Redesigning a minibinder against a bacterial transketolase-domain protein

The binder covers a surface made mostly of loops, with aromatic and aliphatic side chains set among backbone groups available for hydrogen bonding. This surface belongs to a bacterial transketolase C-terminal domain-containing protein.

Target sequence: MLTEGGEPLHAGDYQFKPGCDEIVREGDAGWIVSFGDMLHRCLHVVETLRTEGISVGLVNKPTLNTVDDDVIVQLGTSPFILVVESLNQRTGLGIRYGTWLLERGLTPRYAHMGTTRPGNCGQAEQIPHQGLAPADIEAKVRAMLAL

Starting binder, 66 residues: GWEWYYVSVPAEKNLKDVVEYIKEFRKDLTEEEIYEILKTGKSKDPNFKSTKSGGFYNVRFLVEVA

Modelled complex:
Amino acid sequence: MLTEGGEPLHAGDYQFKPGCDEIVREGDAGWIVSFGDMLHRCLHVVETLRTEGISVGLVNKPTLNTVDDDVIVQLGTSPFILVVESLNQRTGLGIRYGTWLLERGLTPRYAHMGTTRPGNCGQAEQIPHQGLAPADIEAKVRAMLAL
Amino acid sequence: GWEWYYVSVPAEKNLKDVVEYIKEFRKDLTEEEIYEILKTGKSKDPNFKSTKSGGFYNVRFLVEVA
């Protein structure tokens, strides 16, 4: 679990550019796309899988209203993409990203995780309630790998 | 129409660039006003929300788009 004392993920070296996504980790087995408070949870999963020899990539998407054309093509030609977010599953990034992939004729295996229950996911203690804990993300990634 | 824009960035070094990005779409706000909302997490504008979580600034704001 990353803490403020255990940071920084990548915060010290990262430079924000609108419309530009950041490849946090490369991977050839598939990709997680995330942002905000879910990014460190996804990184924990990616690093765990890496200790087992499973190379899943991780992308930080800082602007949700834009498409980074190079990144979406790179990810869209991979085995799978999983979007993980603390926004509502029905209205968040995952709905948009899937549409952007299909519009470009890109057909990786695709899934997305977001909030599904009433409540505010802005606080860390709400994340497990929504089924978005690192263990939940890992289980979903392993399911995507098995397809 | 109107669209919610969403920006999520690690906080410290990127704050200036985030403020500049937001200001491109919310010209009704000064840089000082945007900085204050990001730092405090408080906004009098119901169409501009900001939270700070996990070392990230998570900002959403309503933009009129053509």
């Amino acid at each position: 679990m990353l803490t403020e004392g255990g940071e920084p993920l990548h915060a010290g070296d990262y430079q924000f550019k609108p419309g530009c996504d950041e490849i946090v980790r490369e991977g050839d087995a598939g990709w997680i796309v995330s942002f905000g408070d879910m990014l460190h949870r996804c990184l924990h999963v990616v690093e765990t899988l890496r200790t087992e020899g499973i190379s899943v990539g991780l992308v930080n998407k800082p602007t949700l209203n834009t498409v980074d054309d190079d990144v979406i093509v790179q990810l869209g030609t991979s085995p799978f993409i999983l979007v993980v977010e603390s926004l509502n599953q029905r209205t968040g990034l995952g709905i948009r990203y899937g549409t952007w992939l299909l519009e470009r004729g890109l057909t990786p295996r695709y899934a997305h995780m977001g909030t599904t229950r009433p409540g505010n996911c802005g606080q860390a203690e709400q994340i497990p309630h929504q089924g978005l804990a690192p263990a939940d993300i890992e289980a979903k990634v392993r399911a995507m790998l098995a397809l | 129409g109107w669209e919610w824009y969403y920006v999520s960035v690690p906080a410290e070094k990127n704050l200036k660039d985030v403020v500049e990005y937001i200001k491109e779409f919310r010209k009704d706000l000064t840089e000082e006003e945007i900085y204050e909302i990001l730092k405090t997490g408080k906004s009098k504008d119901p169409n501009f929300k900001s939270t700070k979580s996990g070392g990230f600034y998570n900002v959403r704001f309503l933009v009129e788009v053509a």

At the outset, the binder's first strand pairs with the target backbone at Pro62 and Leu64, while its first helix lies against target Tyr14, Phe16 and Pro18. Each variant is made from the best design so far, the incumbent, and compared with it. All structures and binding changes here come from computation, not from laboratory measurement.

1. Problem: Does the binder gain or lose affinity with isoleucine in place of Val7 and glutamine in place of Glu33? Solution: Neither; predicted affinity is about unchanged, and the starting design stays. The larger Ile7 rests on target Phe16 as valine does, and position 33, in the second helix, makes no lasting contact in either form.

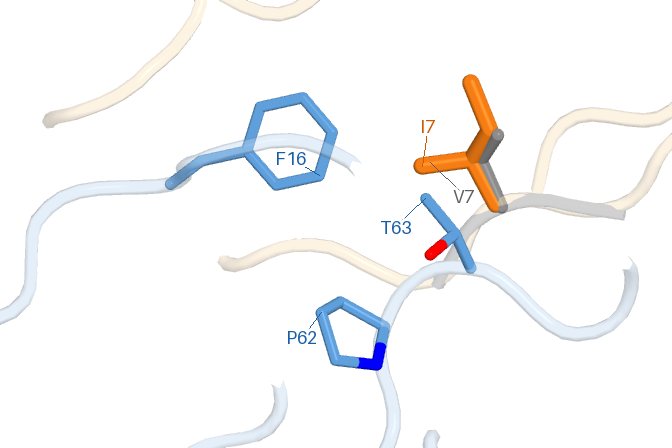
Isoleucine (orange) in place of Val7 (gray), with target Phe16, Pro62 and Thr63 in blue. The close-ups each come from a single predicted structure, whose polar contacts are dashed; some don't hold up in repeat predictions, and the text doesn't count them.

2. Problem: Do aspartate in place of Glu3 and glutamine in place of Asn14 improve binding? Solution: No, the predicted effect is roughly neutral, and neither is kept. The shorter Asp3 retains the salt bridge to target Arg96 but loses the hydrogen bond to target Asn65. Gln14 adds a bond to the backbone of target Tyr14, so gains and losses may cancel.

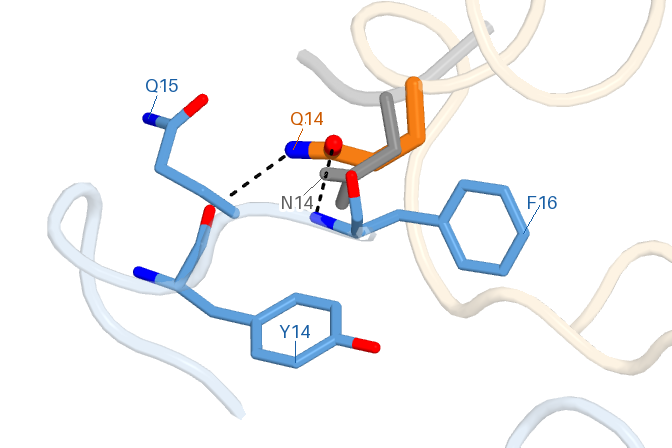
Glutamine in place of Asn14, beside target Tyr14, Gln15 and Phe16.

3. Problem: What do arginine in place of Tyr21 and glutamate in place of Phe56 do to the interaction? Solution: Nothing notable to its predicted strength, so the incumbent stays. The binder does sit differently. Arg21 lies against target Met1 and Phe16, leaving Pro18 and Thr63, while position 56 trades packing against target Gly36 and Leu39 for a possibly compensating salt bridge to Arg41.

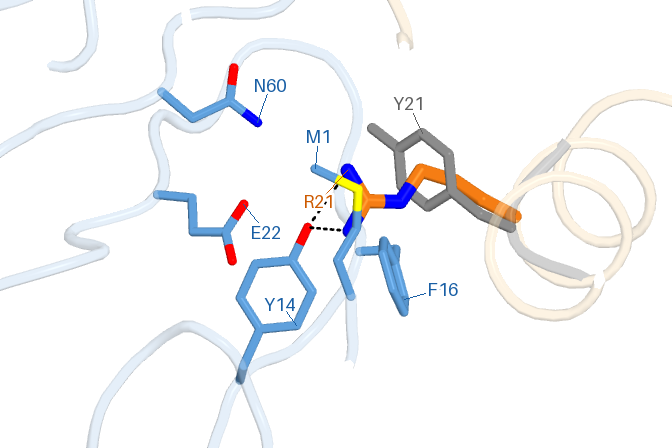
Arginine in place of Tyr21, with the old binder overlaid on the new pose, near target Met1, Tyr14 and Phe16.

4. Problem: If the binder carried isoleucine in place of Ser8, would binding get stronger? Solution: Yes, it is predicted to get far stronger, and this variant becomes the incumbent. This first-strand position gives up a hydrogen bond to target Gly36 but keeps its backbone pairing with Pro62, and now touches Leu64 as well as Phe35. A branched hydrocarbon plausibly suits these nonpolar target neighbours better than a hydroxyl does.

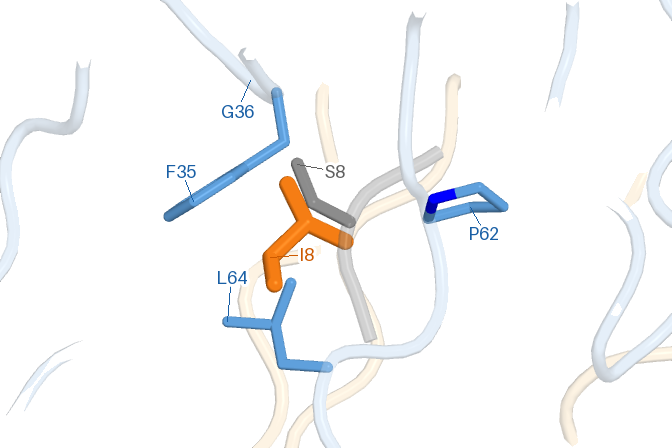
Isoleucine in place of Ser8, among target Phe35, Gly36, Pro62 and Leu64.

5. Problem: With aspartate in place of Glu12 and leucine in place of Phe56, is the effect on affinity positive, negative or null? Solution: Strongly negative, as modelled. Leu56, on the third strand, still meets target Gly36 but no longer reaches Leu39, and binder Val7 parts from target Thr63. Position 12 has no stable contact, so losing the ring is the likelier cause, though the edits are not separated.

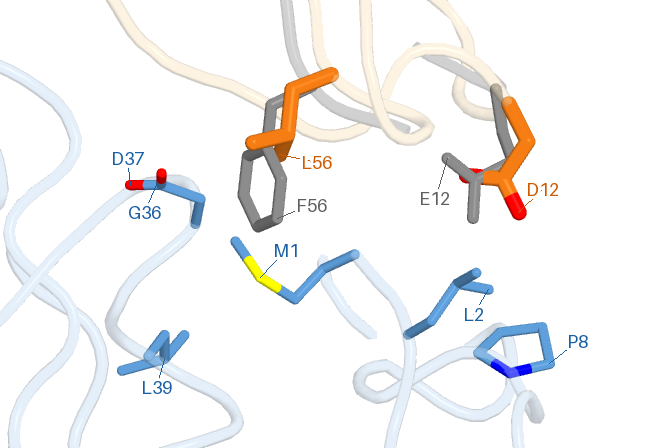
Leucine in place of Phe56 and aspartate in place of Glu12, with target Leu2, Pro8, Gly36 and Leu39.

6. Problem: How does a variant with serine in place of Ile8 and lysine in place of Glu20 stack up against the incumbent? Solution: Roughly level in predicted binding, so Ile8 stays. Serine keeps the backbone pairing but loses the packing against target Phe35 and Leu64. Lys20 finds no partner, while binder Asn14 regains target Tyr14. These contacts do not readily explain why undoing a large gain costs so little.

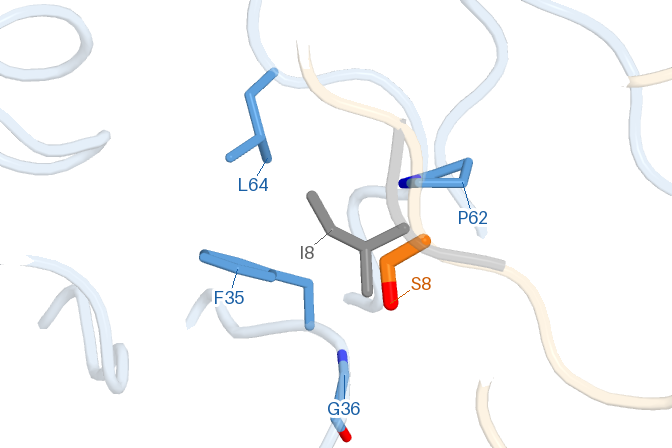
Serine in place of Ile8, among target Phe35, Gly36, Pro62 and Leu64.

7. Problem: Is affinity gained or lost with aspartate in place of Asn14 and histidine in place of Phe56? Solution: The variant is predicted to lose affinity. Asp14 gives up both packing and hydrogen bonding with target Phe16, perhaps because a carboxylate lacks the amide's donor. His56 exchanges target Leu39 for Met1. Either edit could be responsible.

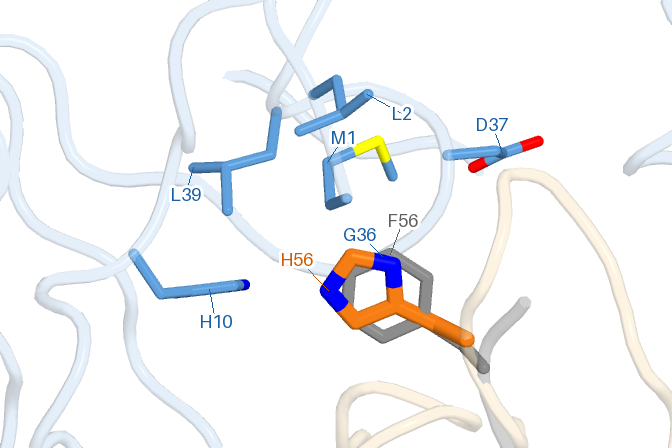
Histidine in place of Phe56, near target Met1, Gly36 and Leu39.

8. Problem: Do phenylalanine in place of Tyr6 and tyrosine in place of Glu12 improve binding? Solution: No, they make predicted binding worse. Phe6 preserves the contacts with target Leu64, Asn65 and Leu87, and Tyr12 newly reaches target Leu2 and Pro8. The contacts leave the decline unexplained.

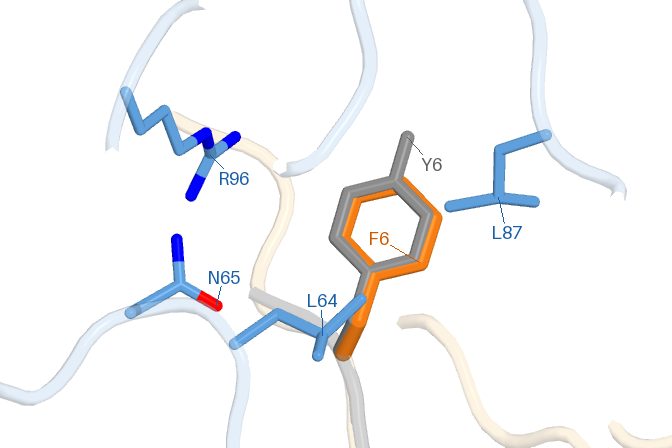
Phenylalanine in place of Tyr6, beside target Leu64, Asn65, Leu87 and Arg96.

9. Problem: What do tryptophan in place of Tyr5 and tyrosine in place of Lys13 do to the interaction? Solution: They loosen the modelled interaction. Trp5 adds target Thr66, and position 13 swaps a hydrogen bond to target Gly12 for contacts along Tyr14, Gln15 and Phe16. Binder Val7 loses target Thr63, however, suggesting that the added bulk disturbs the strand's fit.

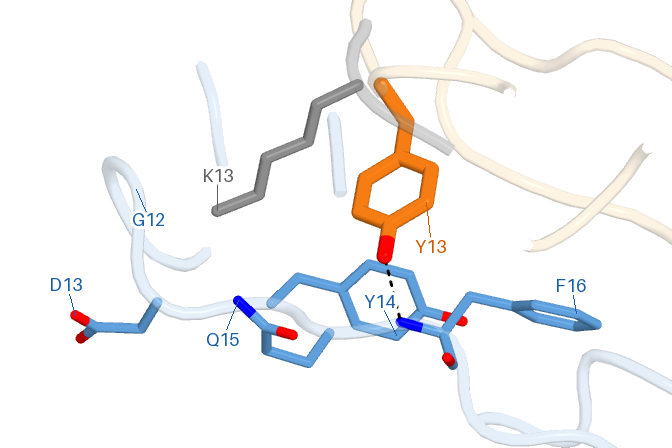
Tyrosine in place of Lys13, along the target loop from Gly12 to Phe16.

10. Problem: Would binding get stronger with tyrosine in place of Ser53? Solution: No, it is predicted to weaken greatly. This second-strand serine grazes target Asp37 and Gly122, and tyrosine only skims Gly122, Gln123 and Ala124. Meanwhile binder Glu3, Val7 and Ile8 lose target Asn65, Thr63 and Leu64, respectively. Here the ring seems to unsettle the first strand without seating itself.

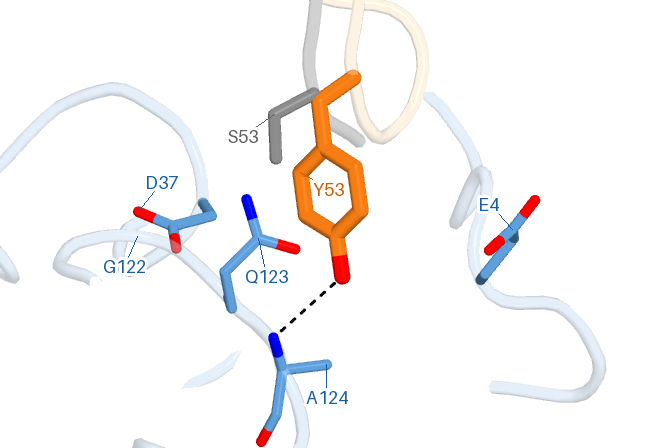
Tyrosine in place of Ser53, near target Asp37, Gly122, Gln123 and Ala124.

11. Problem: Is the effect of asparagine in place of Val7 and leucine in place of Pro10 positive, negative or null? Solution: Sharply negative for computed affinity. In the incumbent, Val7 lies against target Phe16 and Thr63, and Pro10 against target Tyr14. The variant cannot be placed reliably, so its contacts are unknown. Burying a polar amide or losing proline's rigidity might each do harm.

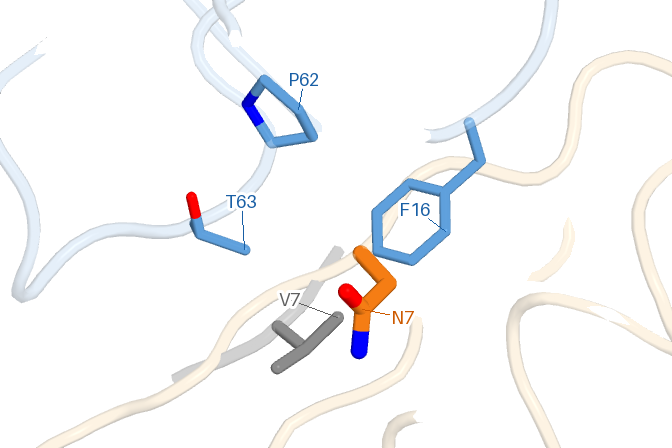
Asparagine in place of Val7, with target Phe16, Pro62 and Thr63.

12. Problem: How does isoleucine in place of Tyr21 compare with the incumbent? Solution: Far behind it in predicted binding. Tyrosine extends from the first helix to target Pro18 and Thr63. Isoleucine may be too short to span that gap, although the variant yields no trustworthy arrangement to inspect.

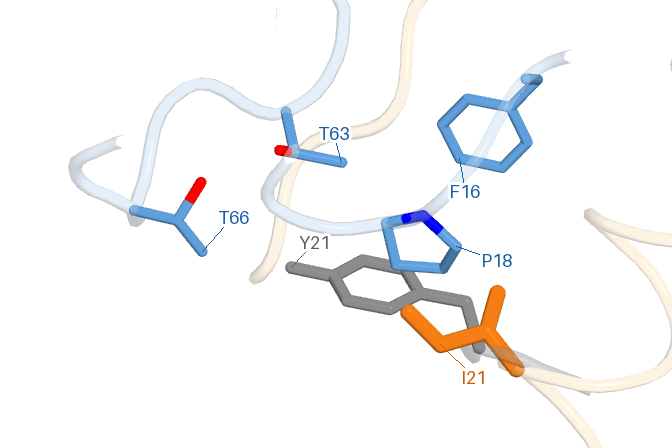
Isoleucine in place of Tyr21, with target Phe16, Pro18, Thr63 and Thr66.

13. Problem: Does the binder gain or lose affinity with threonine in place of Val18 and tyrosine in place of Ser53? Solution: It gains predicted affinity, and both edits enter the incumbent. Thr18 touches target Phe16 as valine does. Tyr53 now settles against target Asp37, Gly122 and Gln123, hydrogen bonding to the backbone of Gly122 and Ala124. Only Thr18 distinguishes this from variant 10, so it may permit a fit that accommodates the ring.

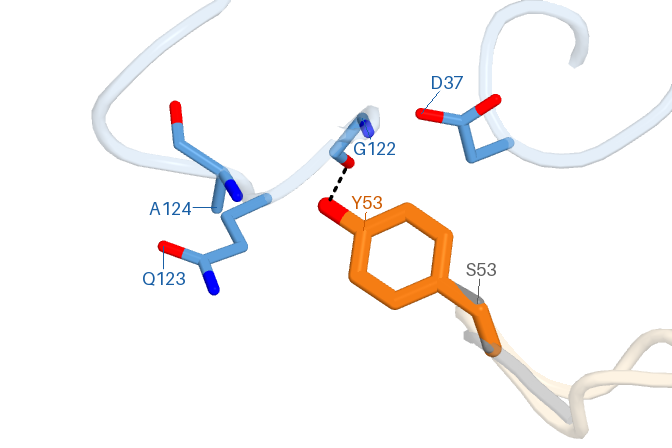
Tyrosine in place of Ser53, with target Asp37, Gly122, Gln123 and Ala124.

14. Problem: Do tyrosine in place of Asn14 and proline in place of Gly55 improve binding? Solution: No, modelled binding is far worse. Both positions go from glancing to closer contact, the new tyrosine with target Tyr14 and Phe16, and the loop proline with target Gly5 and Gly6. But binder Val7 and Tyr21 lose target Phe16, and Tyr53 loses target Gln123, so the new contacts apparently displace more useful ones.

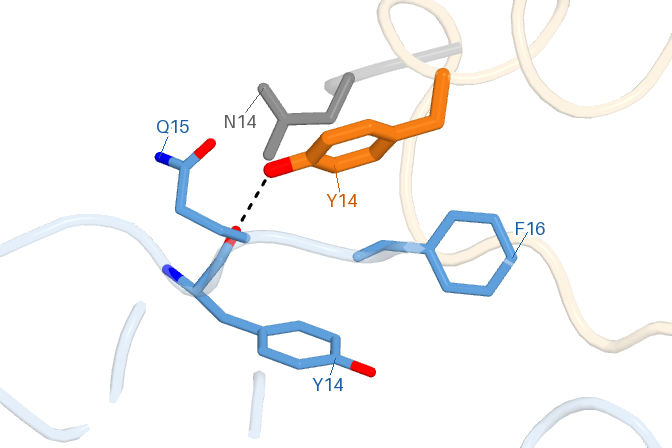
Tyrosine in place of binder Asn14, beside target Tyr14, Gln15 and Phe16.

15. Problem: What do asparagine in place of Asp17 and tryptophan in place of Tyr21 do to the interaction? Solution: They are predicted to loosen it greatly. Position 17, previously just brushing the target, hydrogen bonds to its Gln15 and Phe16. Yet Trp21 keeps only target Pro18, losing Phe16 and Thr63, and binder Tyr53 lets go of target Gln123 and Ala124. The larger ring may fit poorly, though neither edit is tested alone.

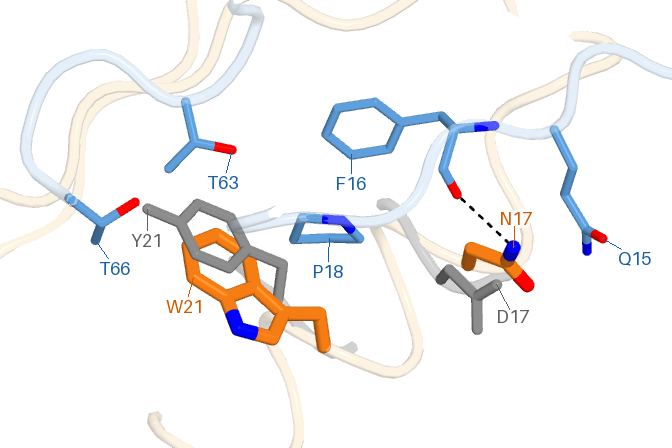
Tryptophan in place of Tyr21 and asparagine in place of Asp17, near target Gln15, Phe16, Pro18 and Thr63.

16. Problem: If the binder carried lysine in place of Glu20 and asparagine in place of Glu36, would binding get stronger? Solution: Yes, the prediction is stronger binding, and both edits are kept. Neither helical position holds a contact before or after, though binder Lys13 gains a hydrogen bond to the backbone of target Tyr14. The benefit appears indirect, perhaps through the binder's more positive charge.

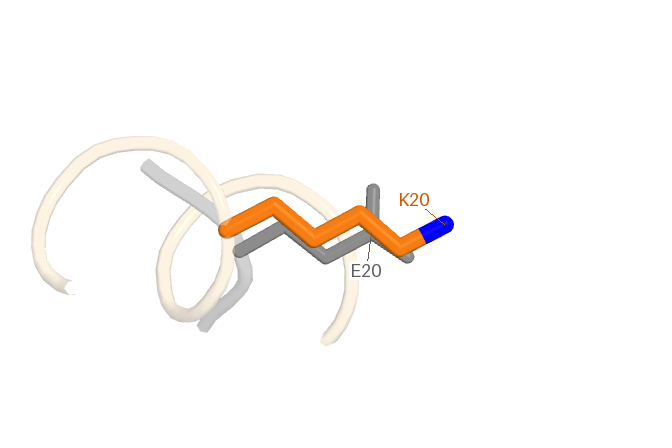
Lysine in place of Glu20, with no target residue near enough to draw.

The best design overall combines Ile8, Thr18, Lys20, Asn36 and Tyr53, and is predicted, with a confident interface, to bind far better than the starting design.

Final sequence: GWEWYYVIVPAEKNLKDTVKYIKEFRKDLTEEEIYNILKTGKSKDPNFKSTKYGGFYNVRFLVEVA

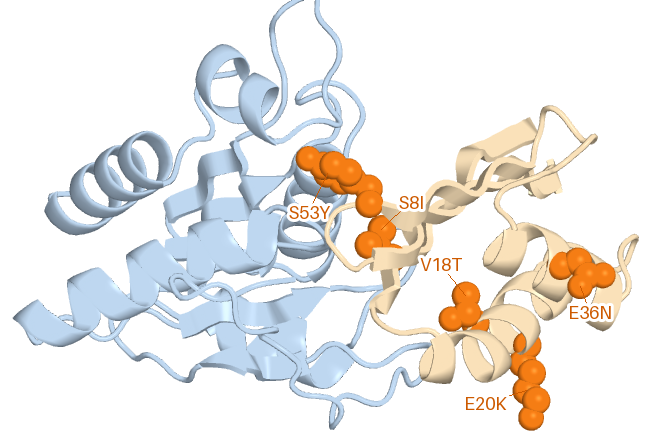
The final complex, with the target pale blue, the binder pale orange and the changed side chains as orange spheres.

For this target, the predictions favor a binder strand hydrogen bonded along target Pro62, Leu64 and Asn65. On that strand they favor Tyr6 against target Leu64 and Leu87, a branched nonpolar residue at 7 against target Phe16, and Ile8 against target Phe35 and Leu64, although serine there is tolerated alongside Lys20. In the binder's helix, they favor an amide at 14 and tyrosine at 21 around target Phe16. Binder Phe56 suits target Gly36 and Leu39, while Tyr53 suits the target's Gly122 to Ala124 stretch, but only with Thr18 present. The predictions argue against isoleucine at 21 and, less certainly because the edits come in pairs, against asparagine at 7, aspartate at 14, leucine or histidine at 56, and bulky additions that make new contacts at the expense of established ones.